The starting design is an 89-residue minibinder that rests its third and fourth helices against a largely helical face of its target, a Toprim domain-containing protein from Candidatus Pacearchaeota.

Target: MNEKLLKEMDNAKGYLIIVEGKKDKWALEQLGFRNIFVIHETGKSLGEKIEQIQQICSKKDKACILTDFDKKGKQMYLLLKSKLNESGVRMYNTLRNSLLKERISHIEGLYKYMEKQEEKNETRRNNS

Starting design: MSERERLERLRRAVGSKLAEILRRRGLGEEGERVRREFEERFRGVKPGLVEWFAWTFAMDMLDRYNVPLKDKYEASDFIDEQLDKFYRG

The binder's Trp55, Met59, Leu69 and Tyr73 gather around the target's Leu78, while its Trp52 lies against the target's Asn97, Leu100 and Lys101. Binder carboxylates pair with the target's Lys74 and Lys81.

All structures and binding effects here are computed, not measured. Each variant is made from the best design so far and compared with it. Mutated residues are always the binder's, and their contact partners the target's.

## Variant 1

Lys72 grazes Leu78 and Ser82, Asp80 pairs with Lys74, and Tyr87 brushes Arg103. Mutating lysine 72 to leucine, aspartate 80 to valine and tyrosine 87 to lysine would impair recognition. True?

True, predicted recognition is greatly impaired, and no reliable pose emerges. Valine cannot pair with Lys74, and Lys87 may repel Arg103.

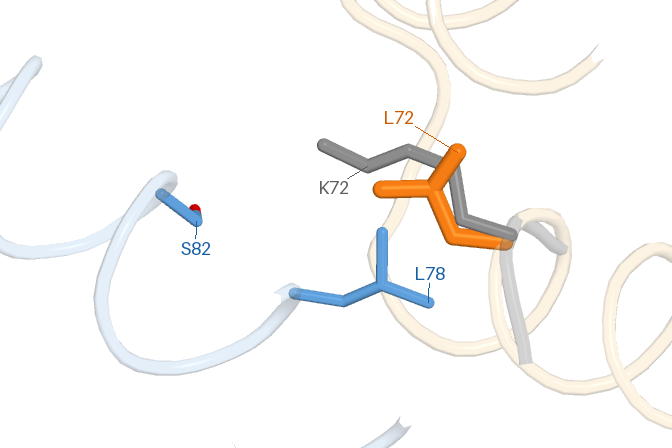
Lysine 72 to leucine near the target's Leu78 and Ser82, with the old side chain gray, the new orange and target residues blue. Each close-up shows one of several predicted models, with close polar atoms joined by dashes; only those that persist from model to model count as bonds in the text.

## Variant 2

Pro47, in a loop, makes no lasting contact; Tyr73 lies against Gln75 and Leu78. Are proline 47 to glycine and tyrosine 73 to arginine likely to make the binder stickier?

No, it is predicted to be far less sticky, with no dependable placement. Glycine may loosen the loop, and arginine may suit this lysine-rich face poorly.

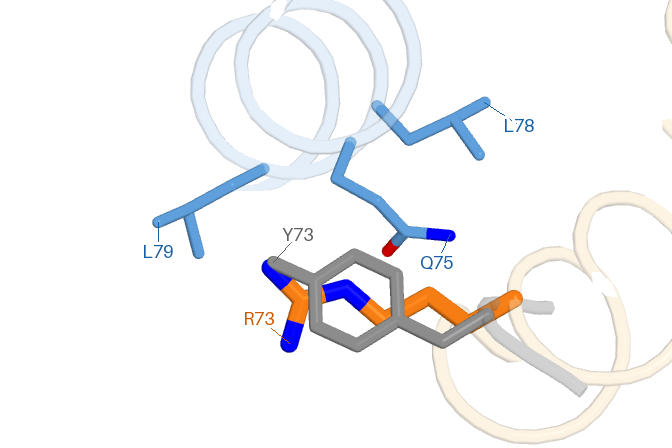
Tyrosine 73 to arginine, with the target's Gln75, Leu78 and Leu79.

## Variant 3

Glu51 pairs with Lys74 and touches Leu100; Asp63 pairs with Lys81. Do glutamate 51 to asparagine and aspartate 63 to asparagine sacrifice binding strength?

No, predicted strength improves, and both mutations are kept. Asn51 only skims Leu100 and Arg103, and Asn63 skims Lys81. The binder's Trp55 now reaches Leu100, but the contacts do not readily explain a gain despite lost salt bridges.

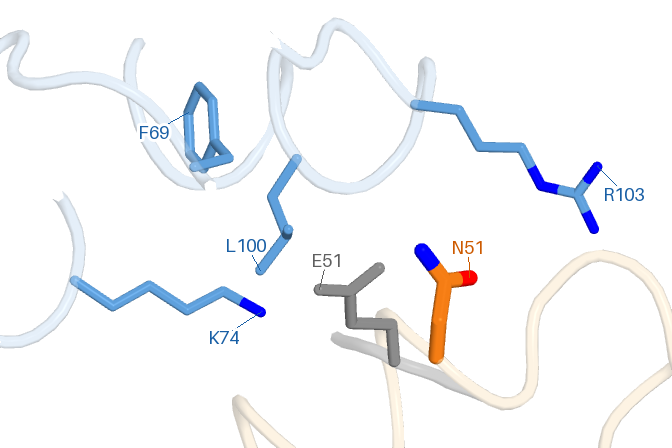
Glutamate 51 to asparagine, with the target's Lys74, Leu100 and Arg103.

## Variant 4

Met59 rests on Leu78, Asn63 skims Lys81, and Glu81 has no regular partner. Are methionine 59 to glutamate, asparagine 63 to aspartate and glutamate 81 to aspartate together affinity-enhancing, affinity-reducing or affinity-neutral?

Affinity-enhancing, by prediction, and all are carried forward. Glu59 packs against and hydrogen-bonds to Tyr77, and joins Asp63 in pairing with Lys81. Asp81 stays unpartnered, while the binder's Tyr87 gains a hydrogen bond to Arg103. Surrounding Lys81 with negative charge plausibly helps.

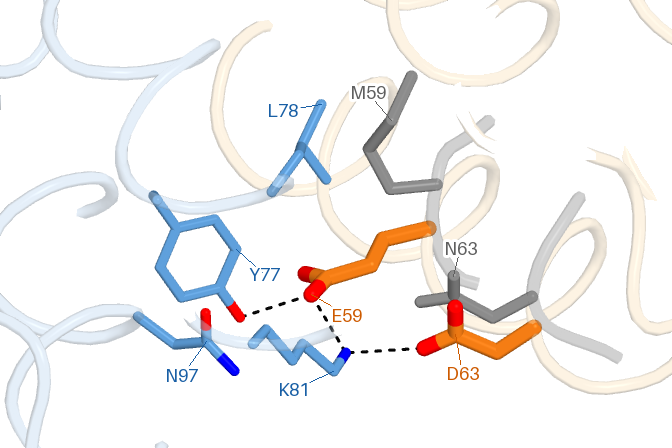
Methionine 59 to glutamate and asparagine 63 to aspartate, with the target's Tyr77, Leu78 and Lys81.

## Variant 5

Glu59 holds Tyr77 and Lys81, and Asp80 pairs with Lys74. Which binds more tightly, the best design so far or a variant with glutamate 59 to lysine and aspartate 80 to tyrosine?

The best design so far, by a wide predicted margin. The variant has no convincing pose, probably because it strips acidic partners from target lysines and sets a positive charge beside Lys81.

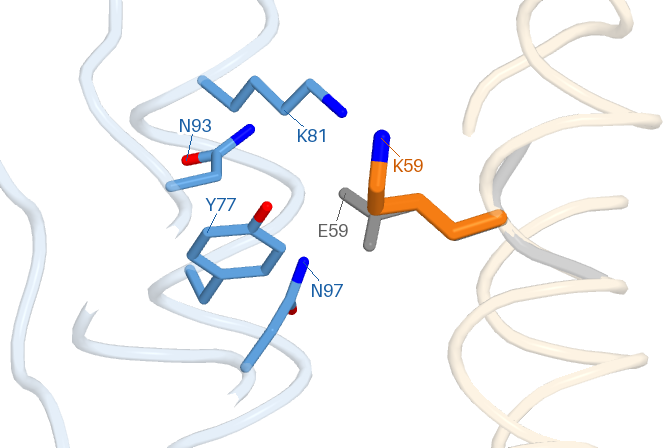
Glutamate 59 to lysine, with the target's Tyr77 and Lys81.

## Variant 6

Thr56 touches Asn97, Leu69 sits on Leu78 and Leu79, and Tyr87 hydrogen-bonds to Arg103. Mutating threonine 56 to leucine, leucine 69 to phenylalanine and tyrosine 87 to lysine would impair recognition. True?

True, modelled recognition suffers badly, and the pose becomes uncertain. Larger side chains at 56 and 69 may crowd the interface, and Lys87 again risks repelling Arg103.

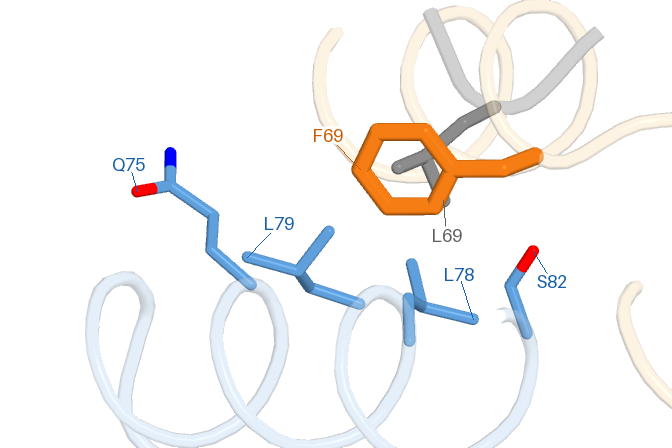
Leucine 69 to phenylalanine, with the target's Leu78, Leu79 and Ser82.

## Variant 7

Leu69 covers Leu78 and Leu79, Lys72 grazes Leu78, and Tyr87 meets Arg103. Are leucine 69 to glutamate, lysine 72 to glutamate and tyrosine 87 to histidine likely to make the binder stickier?

No, it is likely far less sticky, and no trustworthy complex is predicted. Although the face is basic, these carboxylates would land near leucines, where burying charge is costly.

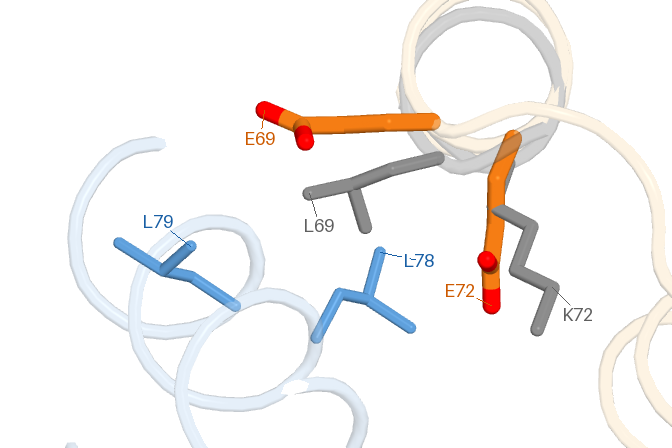
Leucine 69 to glutamate and lysine 72 to glutamate, with the target's Leu78 and Leu79.

## Variant 8

Ser76 lightly touches Lys74 and Leu78, Leu69 meets Leu78 and Leu79, and Tyr87 holds Arg103. Do leucine 69 to phenylalanine, serine 76 to proline and tyrosine 87 to threonine sacrifice binding strength?

Yes, much predicted strength is lost, along with any clear pose. Proline lacks the backbone hydrogen a helix needs and may distort the fourth helix, though phenylalanine is also suspect.

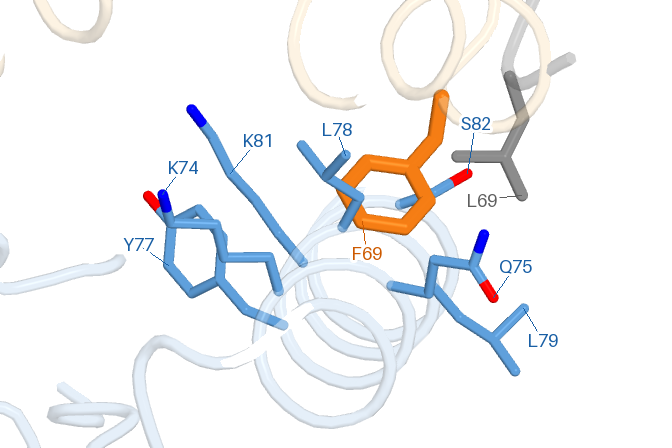
Leucine 69 to phenylalanine, with the target's Gln75, Leu78 and Leu79.

## Variant 9

Glu59 engages Tyr77 and Lys81, while Leu69 lies on Leu78 and Leu79. Do glutamate 59 to phenylalanine and leucine 69 to phenylalanine enhance affinity, reduce it or leave it alone?

They sharply reduce predicted affinity, leaving the placement unresolved. A phenyl ring cannot replace Glu59's polar bonds, and the rings may be too bulky here.

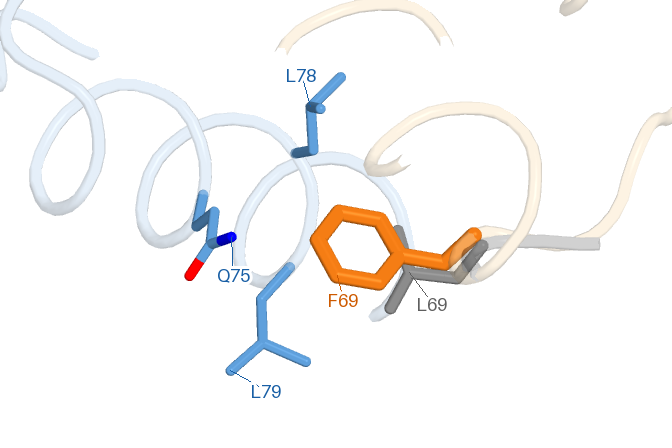
Leucine 69 to phenylalanine, with the target's Leu78 and Leu79.

## Variant 10

Trp52 leans on Lys101, and Leu69 on Leu78 and Leu79. Which binds more tightly, the best design so far or a variant with tryptophan 52 to phenylalanine and leucine 69 to isoleucine?

Neither; they look equivalent in prediction, so the mutations are not kept. Phe52 contacts Asn97, Leu100 and Lys101, Ile69 retains Leu78, and the binder's Asp81 finds Lys71. Preserving aromatic character at 52 and aliphatic character at 69 seems sufficient.

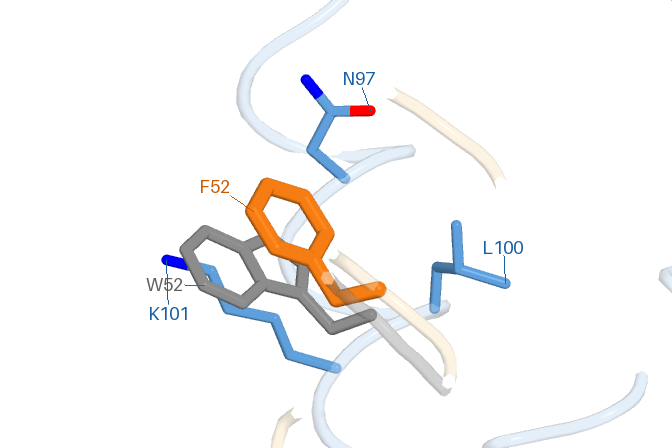
Tryptophan 52 to phenylalanine, with the target's Asn97, Leu100 and Lys101.

## Variant 11

Tyr73 rests on Gln75 and Leu78, and Tyr87 hydrogen-bonds to Arg103. Mutating tyrosine 73 to methionine and tyrosine 87 to leucine would impair recognition. True?

Not true; predicted recognition stays steady, and the best design is unchanged. Met73 keeps the old contacts and adds Leu79, Leu87 lets go of Arg103, and the binder's Asp80 and Asp81 reach Lys71. Neither tyrosine appears essential.

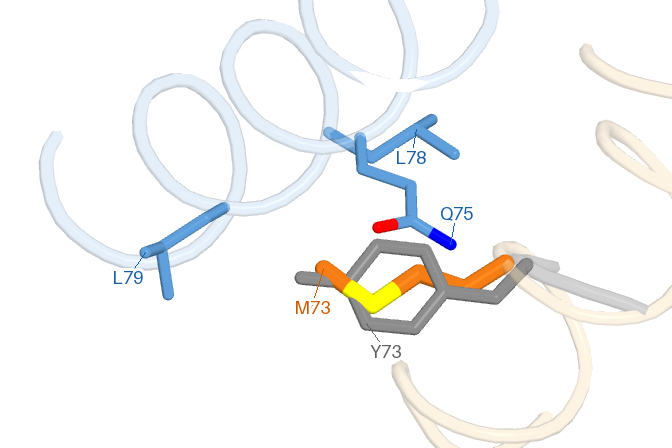
Tyrosine 73 to methionine, with the target's Gln75, Leu78 and Leu79.

## Variant 12

Trp52 touches Lys101, Glu59 holds Tyr77 and Lys81, and Leu69 covers Leu78 and Leu79. Are tryptophan 52 to leucine, glutamate 59 to leucine and leucine 69 to phenylalanine likely to make the binder stickier?

No, it is expected to be much less sticky, with no credible pose. An aromatic ring and a carboxylate are lost together. Every variant with phenylalanine at binder position 69 has fared badly, but none isolates it.

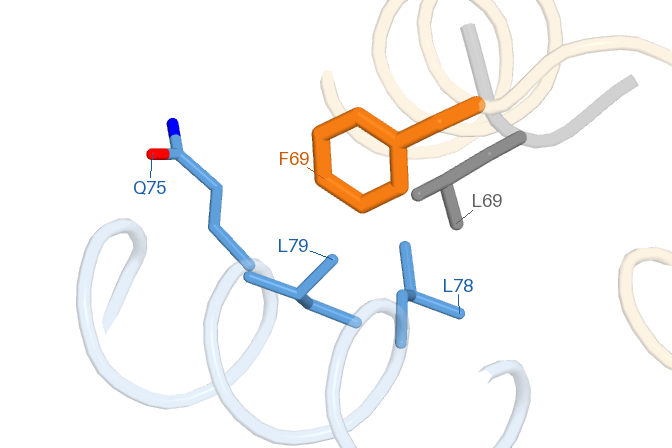
Leucine 69 to phenylalanine, with the target's Gln75, Leu78 and Leu79.

## Variant 13

Glu59 and Asp63 share Lys81, and Glu59 also bonds to Tyr77. Do glutamate 59 to glutamine and aspartate 63 to alanine sacrifice binding strength?

Yes, predicted strength falls steeply. Gln59 rests on Leu78 instead, and Ala63 makes no lasting contact. Abandoning Lys81 and Tyr77 is a likely cause, though variant 3 managed without these bonds, with methionine and asparagine here.

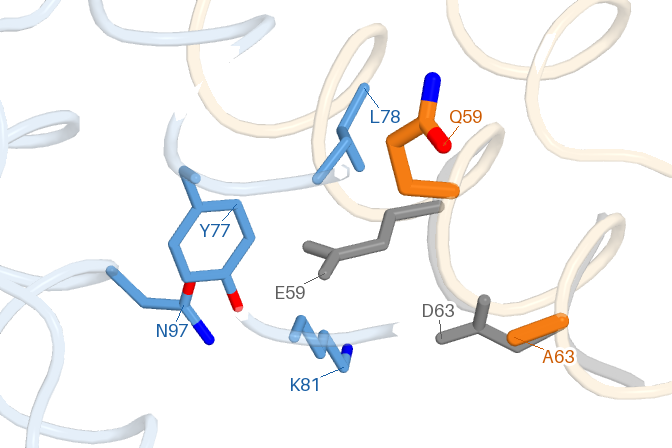
Glutamate 59 to glutamine and aspartate 63 to alanine, with the target's Tyr77, Leu78 and Lys81.

## Variant 14

Glu59 bonds to Tyr77 and Lys81, while Lys72 grazes Leu78. Are glutamate 59 to aspartate and lysine 72 to methionine affinity-enhancing, affinity-reducing or affinity-neutral?

Affinity-neutral as modelled, and neither is adopted. Asp59 preserves the glutamate's interactions, Met72 settles against Leu78, and the binder's Tyr87 loses Arg103. The carboxylate at 59 seems to matter more than its reach.

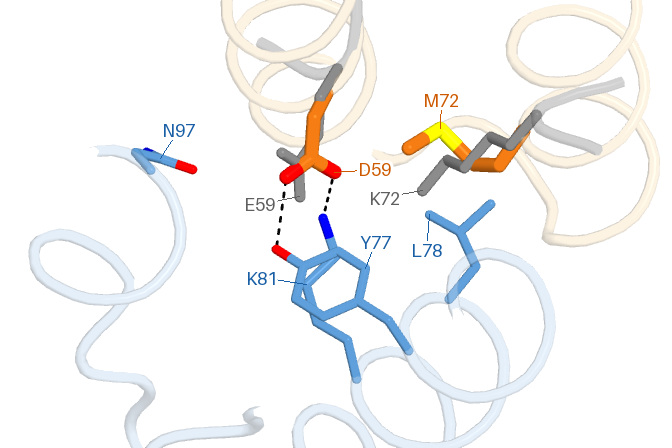
Glutamate 59 to aspartate and lysine 72 to methionine, with the target's Tyr77, Leu78 and Lys81.

## Variant 15

Asn51 now hydrogen-bonds to the Leu100 backbone, and Tyr73 lies on Gln75 and Leu78. Which binds more tightly, the best design so far or a variant with asparagine 51 to glutamate and tyrosine 73 to isoleucine?

The variant is predicted to, and both mutations are kept. Glu51 regains Lys74 and touches Leu100, while Ile73 keeps the tyrosine's partners. The binder's Asp80 hydrogen-bonds to the Lys71 backbone, and its Asp81 pairs with that lysine. Compact isoleucine may let the helix sit closer, but neither mutation is tested alone.

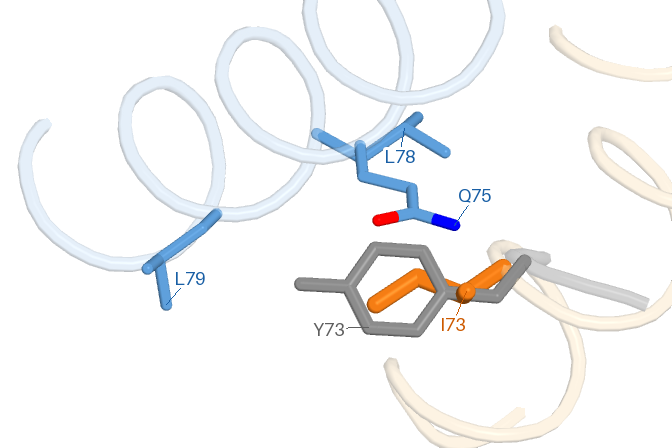
Tyrosine 73 to isoleucine, with the target's Gln75, Leu78 and Leu79.

## Variant 16

Trp52 lies across Leu100 and Lys101, and Asp81 pairs with Lys71. Mutating tryptophan 52 to glutamine and aspartate 81 to glutamate would impair recognition. True?

True, predicted recognition is severely impaired. Gln52 touches the same residues but presumably buries less nonpolar surface. Glu81 loses Lys71, and the binder's Asp80 no longer packs against it.

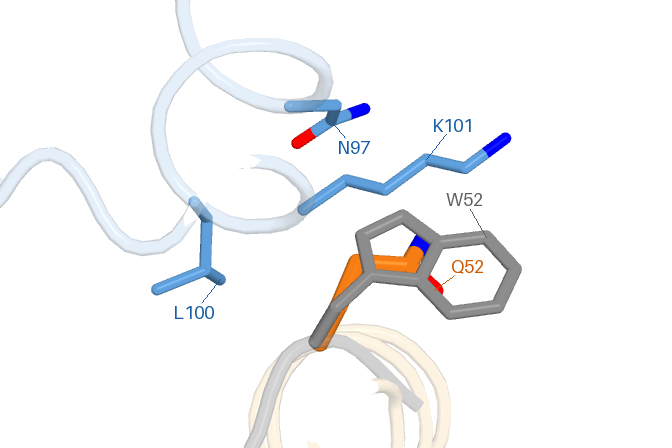
Tryptophan 52 to glutamine, with the target's Asn97, Leu100 and Lys101.

## Variant 17

Glu51 and Asp80 share Lys74; Glu51 also touches Leu100, and Asp80 holds Lys71. Are glutamate 51 to tyrosine and aspartate 80 to tryptophan likely to make the binder stickier?

No, it is predicted to be less sticky. Tyr51 hydrogen-bonds to the backbone of Leu100 and Lys101, and Trp80 spreads over the target's Phe69, Asp70, Lys71 and Lys74. These contacts apparently cannot offset losing the Lys74 salt bridges and the binder's Trp55 contact with Leu78.

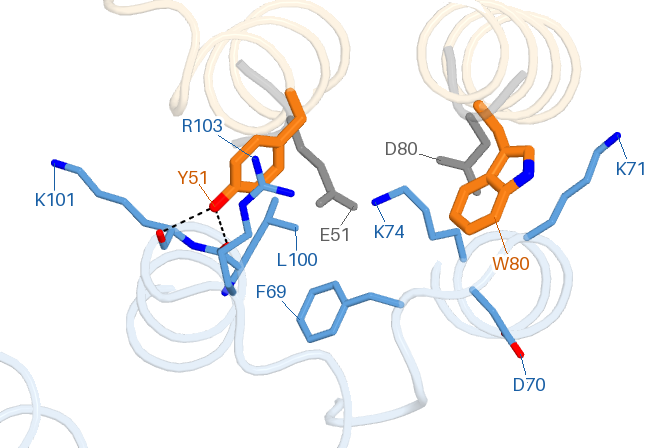
Aspartate 80 to tryptophan and glutamate 51 to tyrosine, with the target's Phe69, Lys71, Lys74 and Leu100.

## What the target wants

The best design overall is variant 15, confidently posed and predicted to bind far better than the start. Its net mutations are methionine 59 to glutamate, tyrosine 73 to isoleucine and glutamate 81 to aspartate.

Final design: MSERERLERLRRAVGSKLAEILRRRGLGEEGERVRREFEERFRGVKPGLVEWFAWTFAEDMLDRYNVPLKDKIEASDFIDDQLDKFYRG

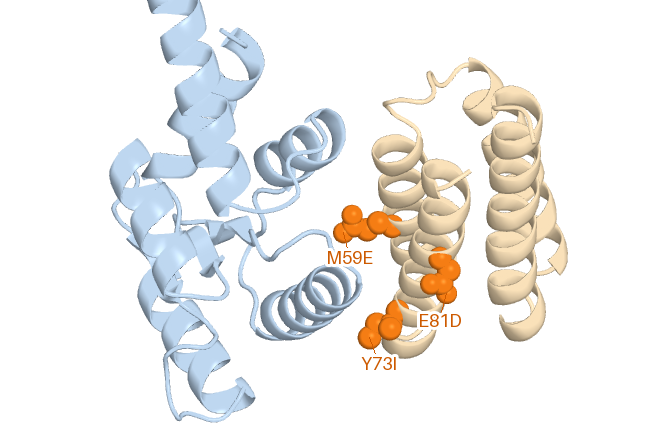
The final complex, with the target pale blue, the binder pale orange and side chains that differ from the start as orange spheres.

The predictions favor a nonpolar center ringed by acids. Around the target's Leu78, they favor the binder's Trp55 (never varied), leucine or isoleucine at 69, and an uncharged, hydrophobic residue such as isoleucine at 73. Binder position 52 suits an aromatic ring against the target's Leu100 and Lys101.

At the rim, they favor binder carboxylates at 59 and 63 for the target's Tyr77 and Lys81, at 51 and 80 for its Lys74, and an aspartate at 81 for its Lys71. The binder's Tyr87 appears replaceable.

Since mutations always came in groups, the warnings are inferences. The predictions disfavor new positive charge on this face, phenylalanine or glutamate at binder position 69, proline within the fourth helix, and trading Asp80 for hydrophobic bulk.